# Mutating a nanobody against a bacterial probable cytosol aminopeptidase

This site on a bacterial probable cytosol aminopeptidase posed a problem of mixed chemistry. Its helices displayed acidic side chains, which are costly to strip of water, beside alanine and leucine, which favor burial. A binder had to accommodate both.

Target sequence: MMTMKCDMGGAAAVIGAMSVLKDLGVGCRVRAFVPMTDNMLGGDATRPGDVLKIRNGKTIEVLNTDAEGRLILADALSLASEAKPDAMIDLATLTGACMVALGPKIAGLMGNNDSWIEQIEAASDLTGERVWHLPLPADYRKQVESSVADMKNIGGPHGGALTAGLILQEFVADGIPWAHLDIAGPAFTDSDDAEITKGGTGFGVRLLAELAANFSAP

Starting nanobody: QVQLAESGGGLVQAGGSLRLSCAASGRTDSLATMGWFRQAPGKERDFVAGIVVSNGLTYYADSVKGRFTITRDNYKNTLYLQMDSLKPEDTAVYYCKGVTKDARTGARTSVWGQGTLVTVSS

Backbone model:
């Protein structure tokens, strides 16, 4: 149950934002891709050492079956790229490293386009849903190199939030502005906050709604 | 430190216009985002309009689109809210918000003004 809620954290934000956008009559086209599986593609479907082919044709060597979220997102990002959007954003409870680095109230923000990142930071500023811009350092890519596939699904012992983002970037088609929001920290709370009951926080709903309602193509 | 001071509130009849100002002082080169919020009695503070300092990109709440215009004078470090076609529902205390970004650390911090009252009579 608790693991399924973390896997559903990004999906809940997207569904909640889409409900609001329909009522608001926004001036841009929004397409949502929500992988709504409970656990069917988890460790039972893959073993350490397996090589999986993703929708865009790239291959991943699976070295950690517990890091399945990035495999599911890889297919979703590949599918979304086929629609050739003006911009993309993904939200996931992706890494414990992001929670360790930023704590329970700040999401990690990564991406490939400065104008898109600036729009997301402004939506964060105006909604109070906090983000922190993290790098995607090119020299960390070597941590996910594979001798048998195009990449591994996990990097070395350090920089896990950044290497996870580098993996995801490989499934965004060239020229598409993209951002990744690692919500592992703010998606859930174990204690009552003054403003939030224990459980899912709905983090991302207001940010996505503001972003879409006032969208400017990067 | 950035300090924000709102002005321009007052009493106006429905259908009328009013222009709010928010003068920013102090470390204004650290401002990344500015906006207007409003709070009616007994309600939470609601977003009205926002602007990105670097490129002028604007954001509007749906309830004010087409009636309100946010602008910023970079030279005077002053944020404006032009409010046209005012309705009694627009009655609230209006707050200016700034979000600063520390150039050394990247930390973002919210700063609020003290508010200015707008009353729209029917």
């Amino acid at each position: 149950m608790m693991t399924m809620k973390c896997d559903m954290g990004g999906a809940a934000a997207v569904i909640g934002a889409m409900s609001v956008l329909k009522d608001l009559g926004v001036g841009c086209r929004v397409r949502a891709f929500v992988p709504m599986t409970d656990n069917m593609l988890g460790g039972d479907a893959t073993r350490p050492g397996d090589v999986l082919k993703i929708r865009n044709g790239k291959t991943i060597e699976v070295l950690n079956t517990d890091a399945e979220g990035r495999l599911i997102l890889a297919d979703a990002l590949s599918l979304a790229s086929e629609a050739k959007p003006d911009a993309m954003i993904d939200l996931a409870t992706l890494t414990g490293a992001c929670m360790v680095a930023l704590g329970p109230k700040i999401a990690g923000l990564m991406g490939n386009n400065d104008s898109w990142i600036e729009q997301i930071e402004a939506a964060s500023d105006l909604t109070g849903e906090r983000v922190w811009h993290l790098p995607l350092p090119a020299d960390y890519r070597k941590q996910v190199e594979s001798s048998v596939a195009d990449m591994k699904n996990i990097g070395g012992p350090h920089g896990g939030a950044l290497t996870a983002g580098l993996i995801l970037q490989e499934f965004v088609a060239d020229g598409i502005p993209w951002a990744h929001l690692d919500i592992a920290g703010p998606a859930f709370t174990d204690s009552d906050d003054a403003e939030i009951t224990k459980g899912g926080t709905g983090f991302g709903v207001r940010l996505l709604a503001e972003l879409a309602a006032n969208f400017s193509a990067p | 430190q950035v300090q924000l001071a709102e002005s321009g509130g007052g009493l106006v009849q429905a259908g009328g216009s009013l222009r709010l100002s928010c003068a920013a002082s102090g470390r204004t080169d650290s401002l990344a985002t500015m906006g207007w919020f409003r709070q009616a009695p007994g309600k939470e503070r609601d977003f009205v309009a926002g602007i990105v300092v670097s490129n002028g990109l604007t954001y509007y709440a749906d309830s004010v689109k087409g009636r309100f215009t946010i602008t910023r004078d970079n030279y005077k470090n002053t944020l404006y809210l032009q409010m046209d076609s005012l309705k009694p529902e627009d009655t609230a205390v209006y707050y200016c918000k700034g979000v600063t970004k520390d150039a050394r650390t990247g930390a973002r911090t919210s700063v609020w003004g003290q508010g200015t009252l707008v009353t729209v009579s029917s």

All structures and outcomes here were computed, and none was checked by experiment. Numbering is sequential along each chain and follows no antibody scheme.

In the starting model, the binder's T33 in CDR1 and K97, V99 and R108 in CDR3 gathered around target D125. In CDR2, V52, S54 and N55 met target E118, while L57 and Y59 spanned the helical surface. Framework F37 and F47 rested against target L126. Each round mutated the current lead, initially this starting nanobody.

## Round 1: Y59D

When the binder carried Y to D at position 59, its predicted affinity fell sharply. Y59 had covered target A122, L126 and N214 and hydrogen-bonded to the backbone of target Q119. The variant could not be placed reliably, probably because a small carboxylate was a poor substitute for a ring on this partly nonpolar patch.

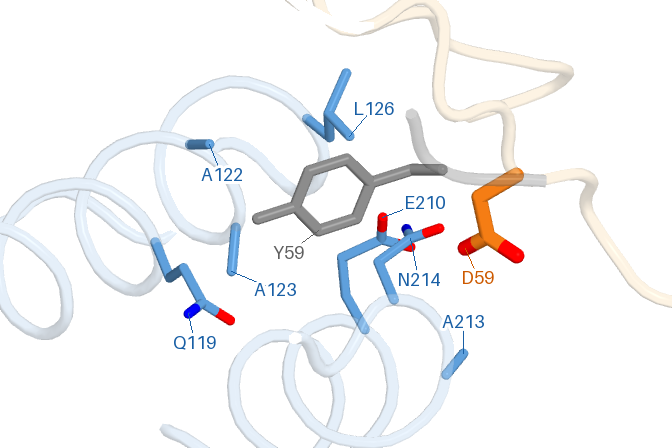
Y to D at position 59, with the old side chain gray, the new one orange and target residues including Q119, A122 and L126 blue. Throughout, dashed lines are the polar contacts of just the one model drawn; the discussion ignores those that don't recur across predictions.

## Round 2: T105F and R108K

With T to F at position 105 and R to K at position 108, the binder was expected to bind far less tightly. T105 had only grazed target W132, whereas R108 had formed salt bridges with target E121 and D125. No dependable complex emerged. Lysine keeps the charge but lacks arginine's broad hydrogen-bonding head, although the bulky F105 could equally have been responsible.

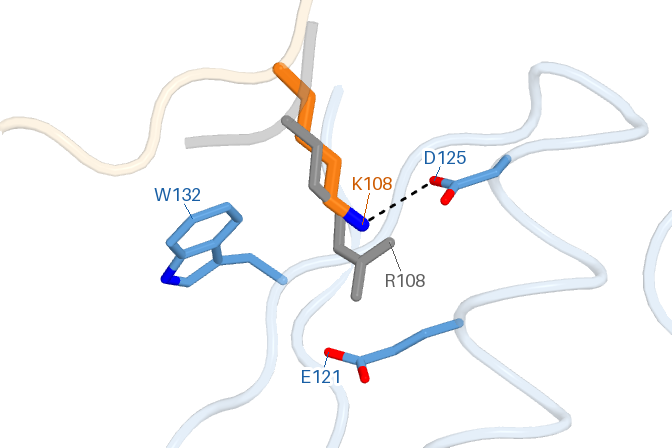
R to K at position 108, near target E121, D125 and W132.

## Round 3: T33E, Y59E and G106P

After T to E at position 33, Y to E at position 59 and G to P at position 106, the modelled interface was plausibly much less stable. The variant found no settled placement. A carboxylate had replaced the threonine that hydrogen-bonded to acidic target D125, the ring at 59 was gone, and proline constrained the loop near target W132. Any of these could have hurt.

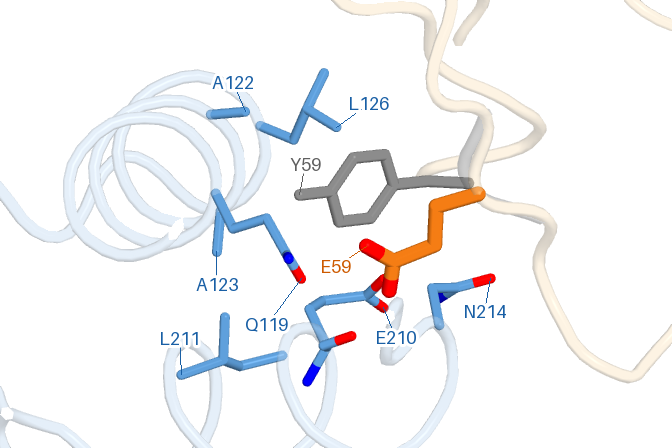
Y to E at position 59, laid onto the earlier design's pose beside target A122, L126 and E210.

## Round 4: A32I

The variant with A to I at position 32 lost much predicted strength against the current lead. A32 had made no consistent target contact and the variant's placement was uncertain, so contacts did not explain the loss. The larger side chain may have disturbed CDR1.

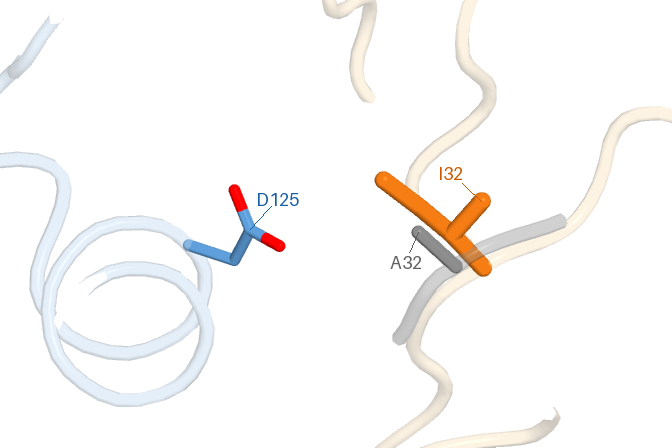
A to I at position 32, with target D125.

## Round 5: G50N

Given G to N at position 50, the binder's computed affinity dropped steeply. G50, in CDR2, had lain just within reach of target L126, and the variant gave no trustworthy complex. A polar amide may have been a poor neighbor for that leucine.

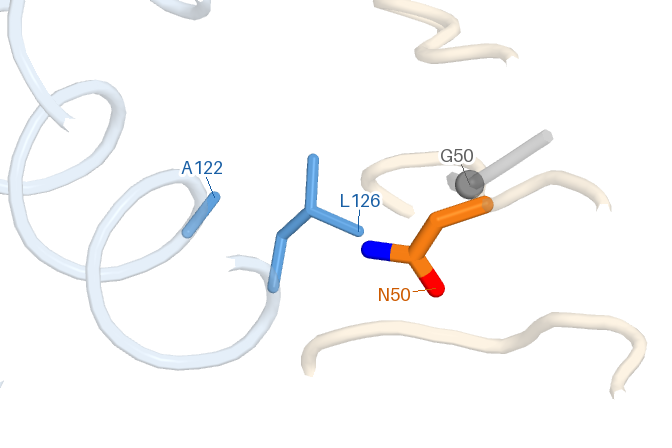
G to N at position 50, near target A122 and L126.

## Round 6: S54D, Y59P and G106K

With S to D at position 54, Y to P at position 59 and G to K at position 106, much looser binding was expected. S54 had hydrogen-bonded to target E118, which aspartate might repel. Proline removed the ring over target L126, and lysine added bulk near target W132. The variant had no clear binding geometry, and the effects could not be separated.

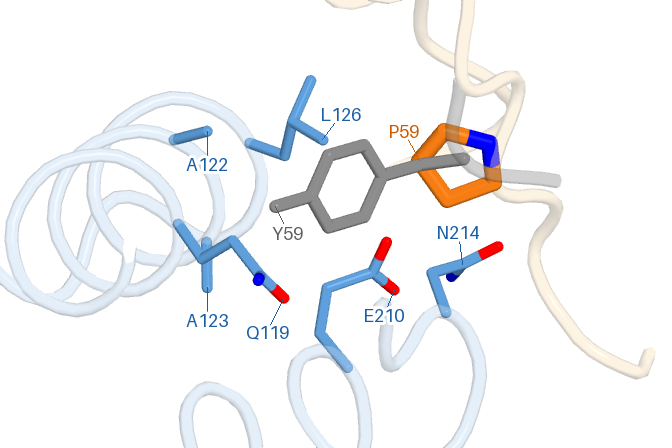
Y to P at position 59, near target A122, L126 and N214.

## Round 7: V52A

The predicted interface after V to A at position 52 was plausibly more stable, and this variant became the current lead. V52 had pressed against target E118, whereas A52 only brushed target A122. Withdrawing a nonpolar branch from a carboxylate may have relieved crowding or left the charge better hydrated.

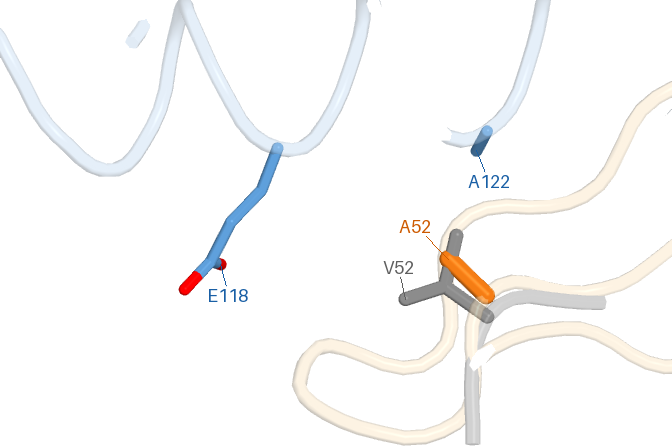
V to A at position 52, near target E118 and A122.

## Round 8: L57F and Y59K

The variant with L to F at position 57 and Y to K at position 59 lost a great deal of predicted strength against the new lead. L57 had lain against target Q119 and S216, but the variant's contacts could not be established. Earlier losses involving binder position 59 cast suspicion on the lysine, without isolating it.

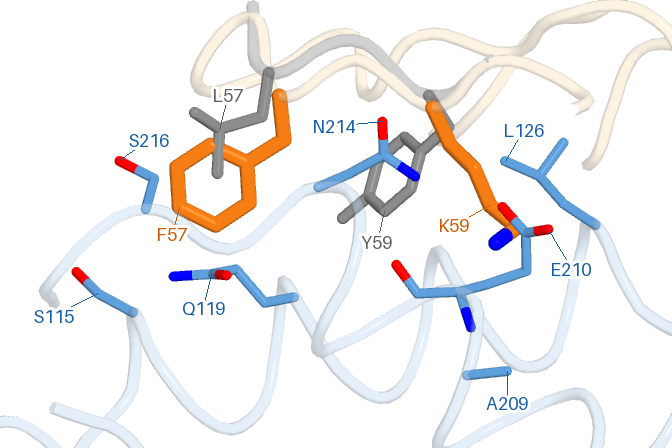
L to F at position 57 and Y to K at position 59, laid onto the earlier design's pose beside target Q119, L126 and S216.

## Round 9: G50W and L57F

When the binder carried G to W at position 50 and L to F at position 57, its predicted affinity rose, and both mutations were kept. Where glycine had offered almost nothing, W50 covered target D125 and L126 and hydrogen-bonded to the backbone of target A122. F57 retained leucine's partners, target Q119 and S216.

Nearby, binder T33 traded contact with target L126 for A122, binder N55 gained a hydrogen bond to target E118, and binder K97 lost its bond to the backbone of target D125. The indole plausibly filled empty space, though F57 may also have contributed.

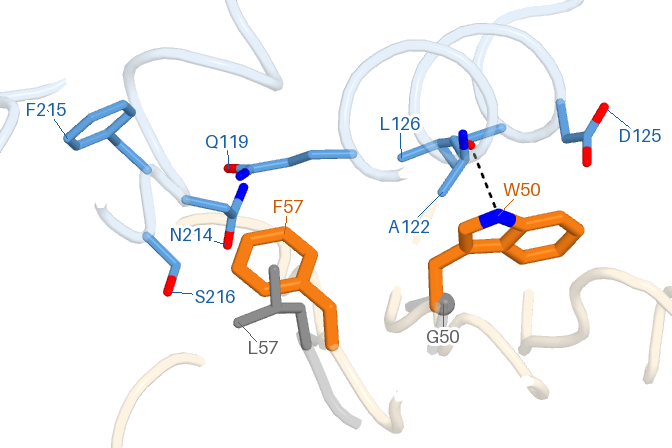
G to W at position 50 and L to F at position 57, near target Q119, A122, D125 and L126.

## Round 10: W50N and T58S

With W to N at position 50 and T to S at position 58, the binder was expected to bind far less tightly. No reliable arrangement was found. T58 had merely skimmed target N214, so the likelier cause was losing tryptophan's broad coverage of target D125 and L126. Asparagine had also fared badly at this position in round 5.

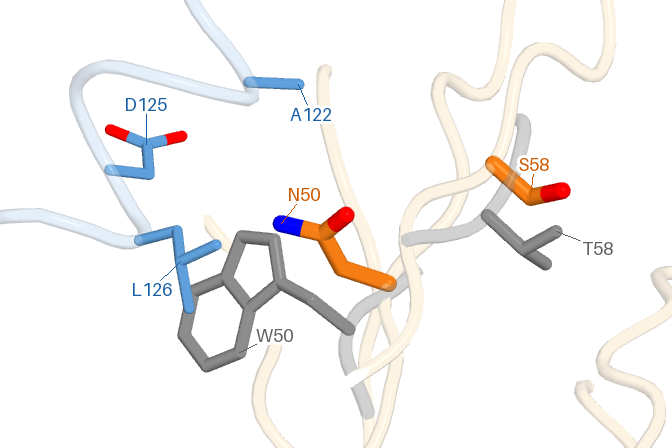
W to N at position 50 and T to S at position 58, with target A122, D125 and L126.

## Round 11: N55T and T58L

After N to T at position 55 and T to L at position 58, the modelled interface was plausibly more stable, and both mutations entered the current lead. T55 gave up asparagine's hydrogen bond to target E118 for a faint contact, and L58 remained marginal to target N214. Binder F57 now reached target E118. That extra packing may have helped, but neither mutation's own contacts explained the gain.

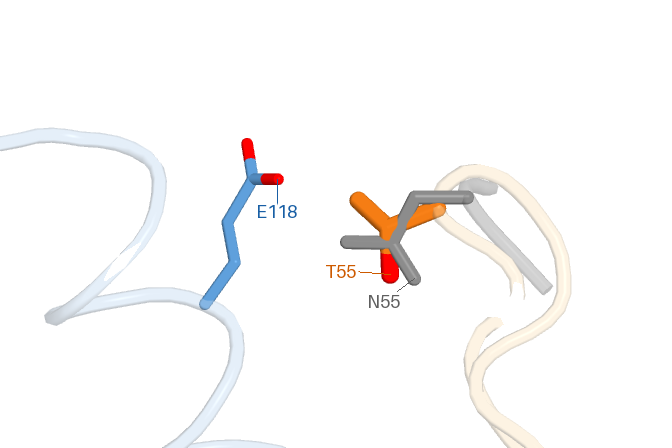
N to T at position 55, near target E118.

## Round 12: V99H and R108K

The interaction with V to H at position 99 and R to K at position 108 was predicted to be far weaker than the current lead's. V99 had rested on target D125, and R108 had paired with the charges of target E121 and D125. The variant's placement was unresolved. Lysine at 108 had again accompanied a large loss, suggesting that arginine's shape mattered, but histidine could also have interfered.

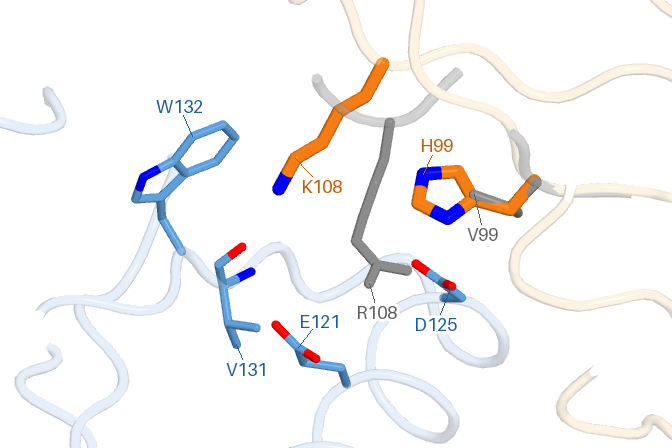
V to H at position 99 and R to K at position 108, laid onto the earlier design's pose beside target E121, D125 and W132.

## Round 13: V99I and T109D

Given V to I at position 99 and T to D at position 109, the binder's predicted affinity held about steady, and the lead was unchanged. I99 sat against target D125 as valine had, so its extra carbon appeared to be tolerated. Neither residue at binder position 109 made lasting contact with the target.

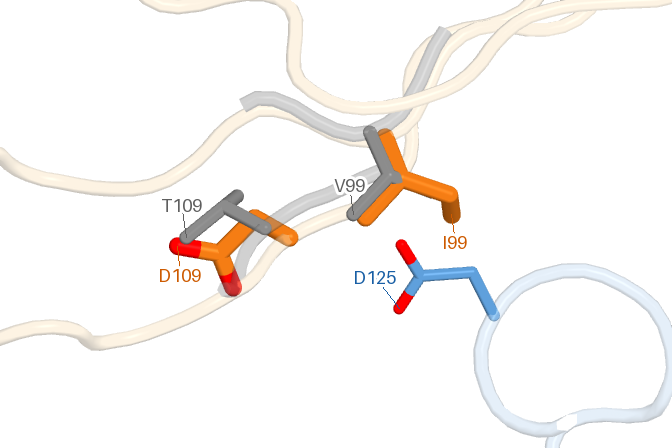
V to I at position 99 and T to D at position 109, with target D125.

## Round 14: T55S, V99I and A107E

With T to S at position 55, V to I at position 99 and A to E at position 107, the binder was expected to bind about as tightly. Like their predecessors, S55 and E107 only grazed target E118 and W132, respectively, and I99 lay against target D125. None was carried forward from this round.

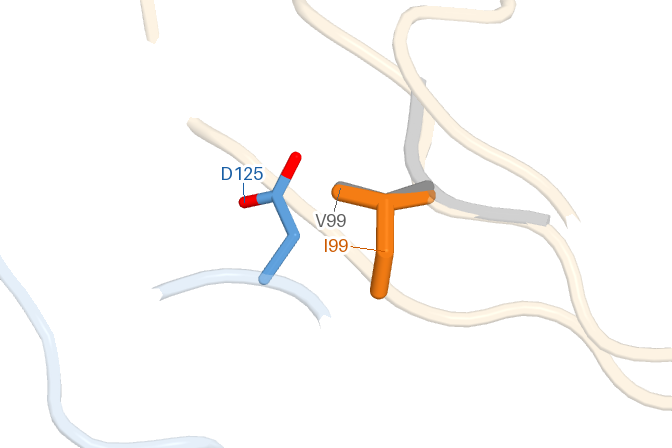
V to I at position 99, beside target D125.

## Round 15: Y59I

The computed interface after Y to I at position 59 was plausibly much less stable. I59 still touched target A123, L126 and N214, but lost target A122, E210 and the hydrogen bond to the Q119 backbone. Binder F47 also lost target E210, and binder F57 shifted from target E118 to A122. Hydrophobicity alone seemed insufficient without the reach of a flat ring.

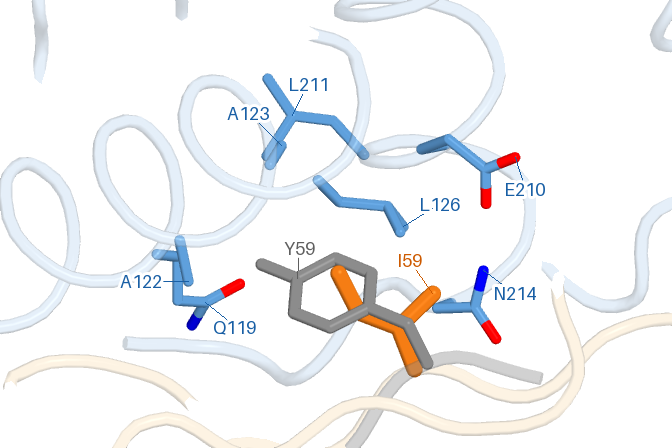
Y to I at position 59, near target A122, A123, L126 and E210.

## Round 16: V99I and A107E

The variant with V to I at position 99 and A to E at position 107 roughly kept the predicted strength of the current lead and did not replace it. I99 again met target D125, while E107 stayed at the fringe near target W132. Comparison with round 14 suggested that serine and threonine were nearly interchangeable at binder position 55.

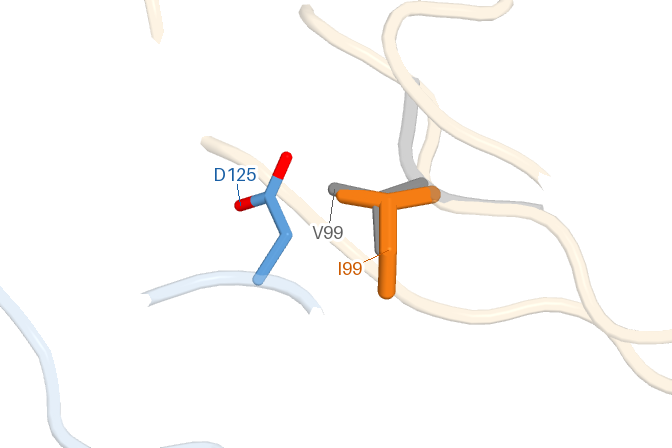
V to I at position 99, shown with target D125.

## Round 17: T55S, Y59F and V99I

When the binder carried T to S at position 55, Y to F at position 59 and V to I at position 99, its predicted affinity rose, and all three joined the current lead. F59 lost the hydrogen bond to the backbone of target Q119 but still covered target A122, A123, L126, E210 and N214. S55 and I99 preserved the earlier contacts.

The ring therefore seemed to matter more than its hydroxyl. The other two mutations had appeared in neutral variants, which hinted at F59 as the source of the gain, but it was never tested alone.

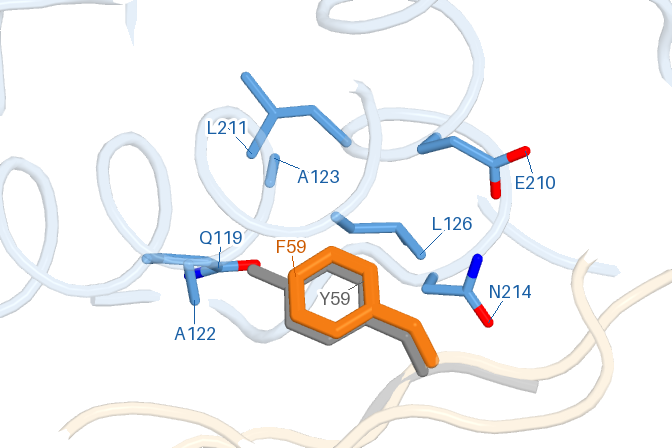
Y to F at position 59, near target Q119, A122, A123 and L126.

## Round 18: F57R

With F to R at position 57, the binder was expected to bind far less tightly, so F57 stayed. Its ring had lain across target S115, E118, Q119 and S216. R57 hydrogen-bonded to target S115 and S216, formed a salt bridge with E118 and still touched Q119. Binder S55 gained a hydrogen bond to target E118, while binder F59 lost target E210. The new polar bonds perhaps failed to repay the cost of dehydrating and immobilizing arginine.

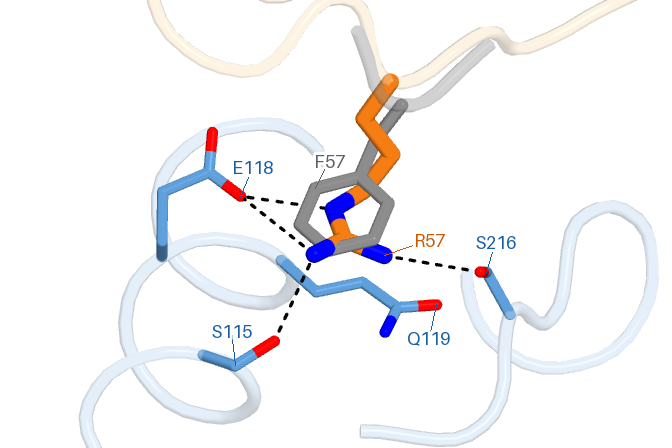
F to R at position 57, near target S115, E118, Q119 and S216.

## The final design

The best design was the round 17 variant: QVQLAESGGGLVQAGGSLRLSCAASGRTDSLATMGWFRQAPGKERDFVAWIAVSSGFLFYADSVKGRFTITRDNYKNTLYLQMDSLKPEDTAVYYCKGITKDARTGARTSVWGQGTLVTVSS

It differed from the start at W50, A52, S55, F57, L58, F59 and I99. Its predicted binding was far better, and its interface was modelled with confidence.

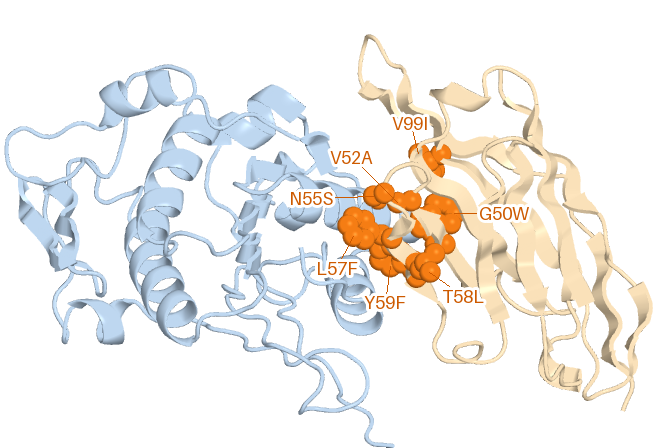
The whole final complex, with the target pale blue, the binder pale orange and side chains that differ from the start as orange spheres.

## What this target wants from a binder

The predictions favored an aromatic CDR2: W50 over target D125 and L126, F57 across target S115, E118, Q119 and S216, and a ring at binder position 59 over target A122, A123 and L126. Alanine was preferred to valine at binder position 52, and serine or threonine sufficed at 55.

Around target D125, the favored designs kept the binder's hydrogen-bonding T33, salt-bridging R108 and valine or isoleucine at 99. In the framework, F47 covered target L126 and E210, the Y60 backbone bonded to target N214, and binder K65 bonded to the backbone of target A213.

On the binder, the predictions disfavored nonaromatic residues at 59, asparagine at 50, isoleucine at 32 and, less certainly, lysine at 108. They also disfavored arginine at 57, where even a complementary charge did worse than a ring lying across the surface.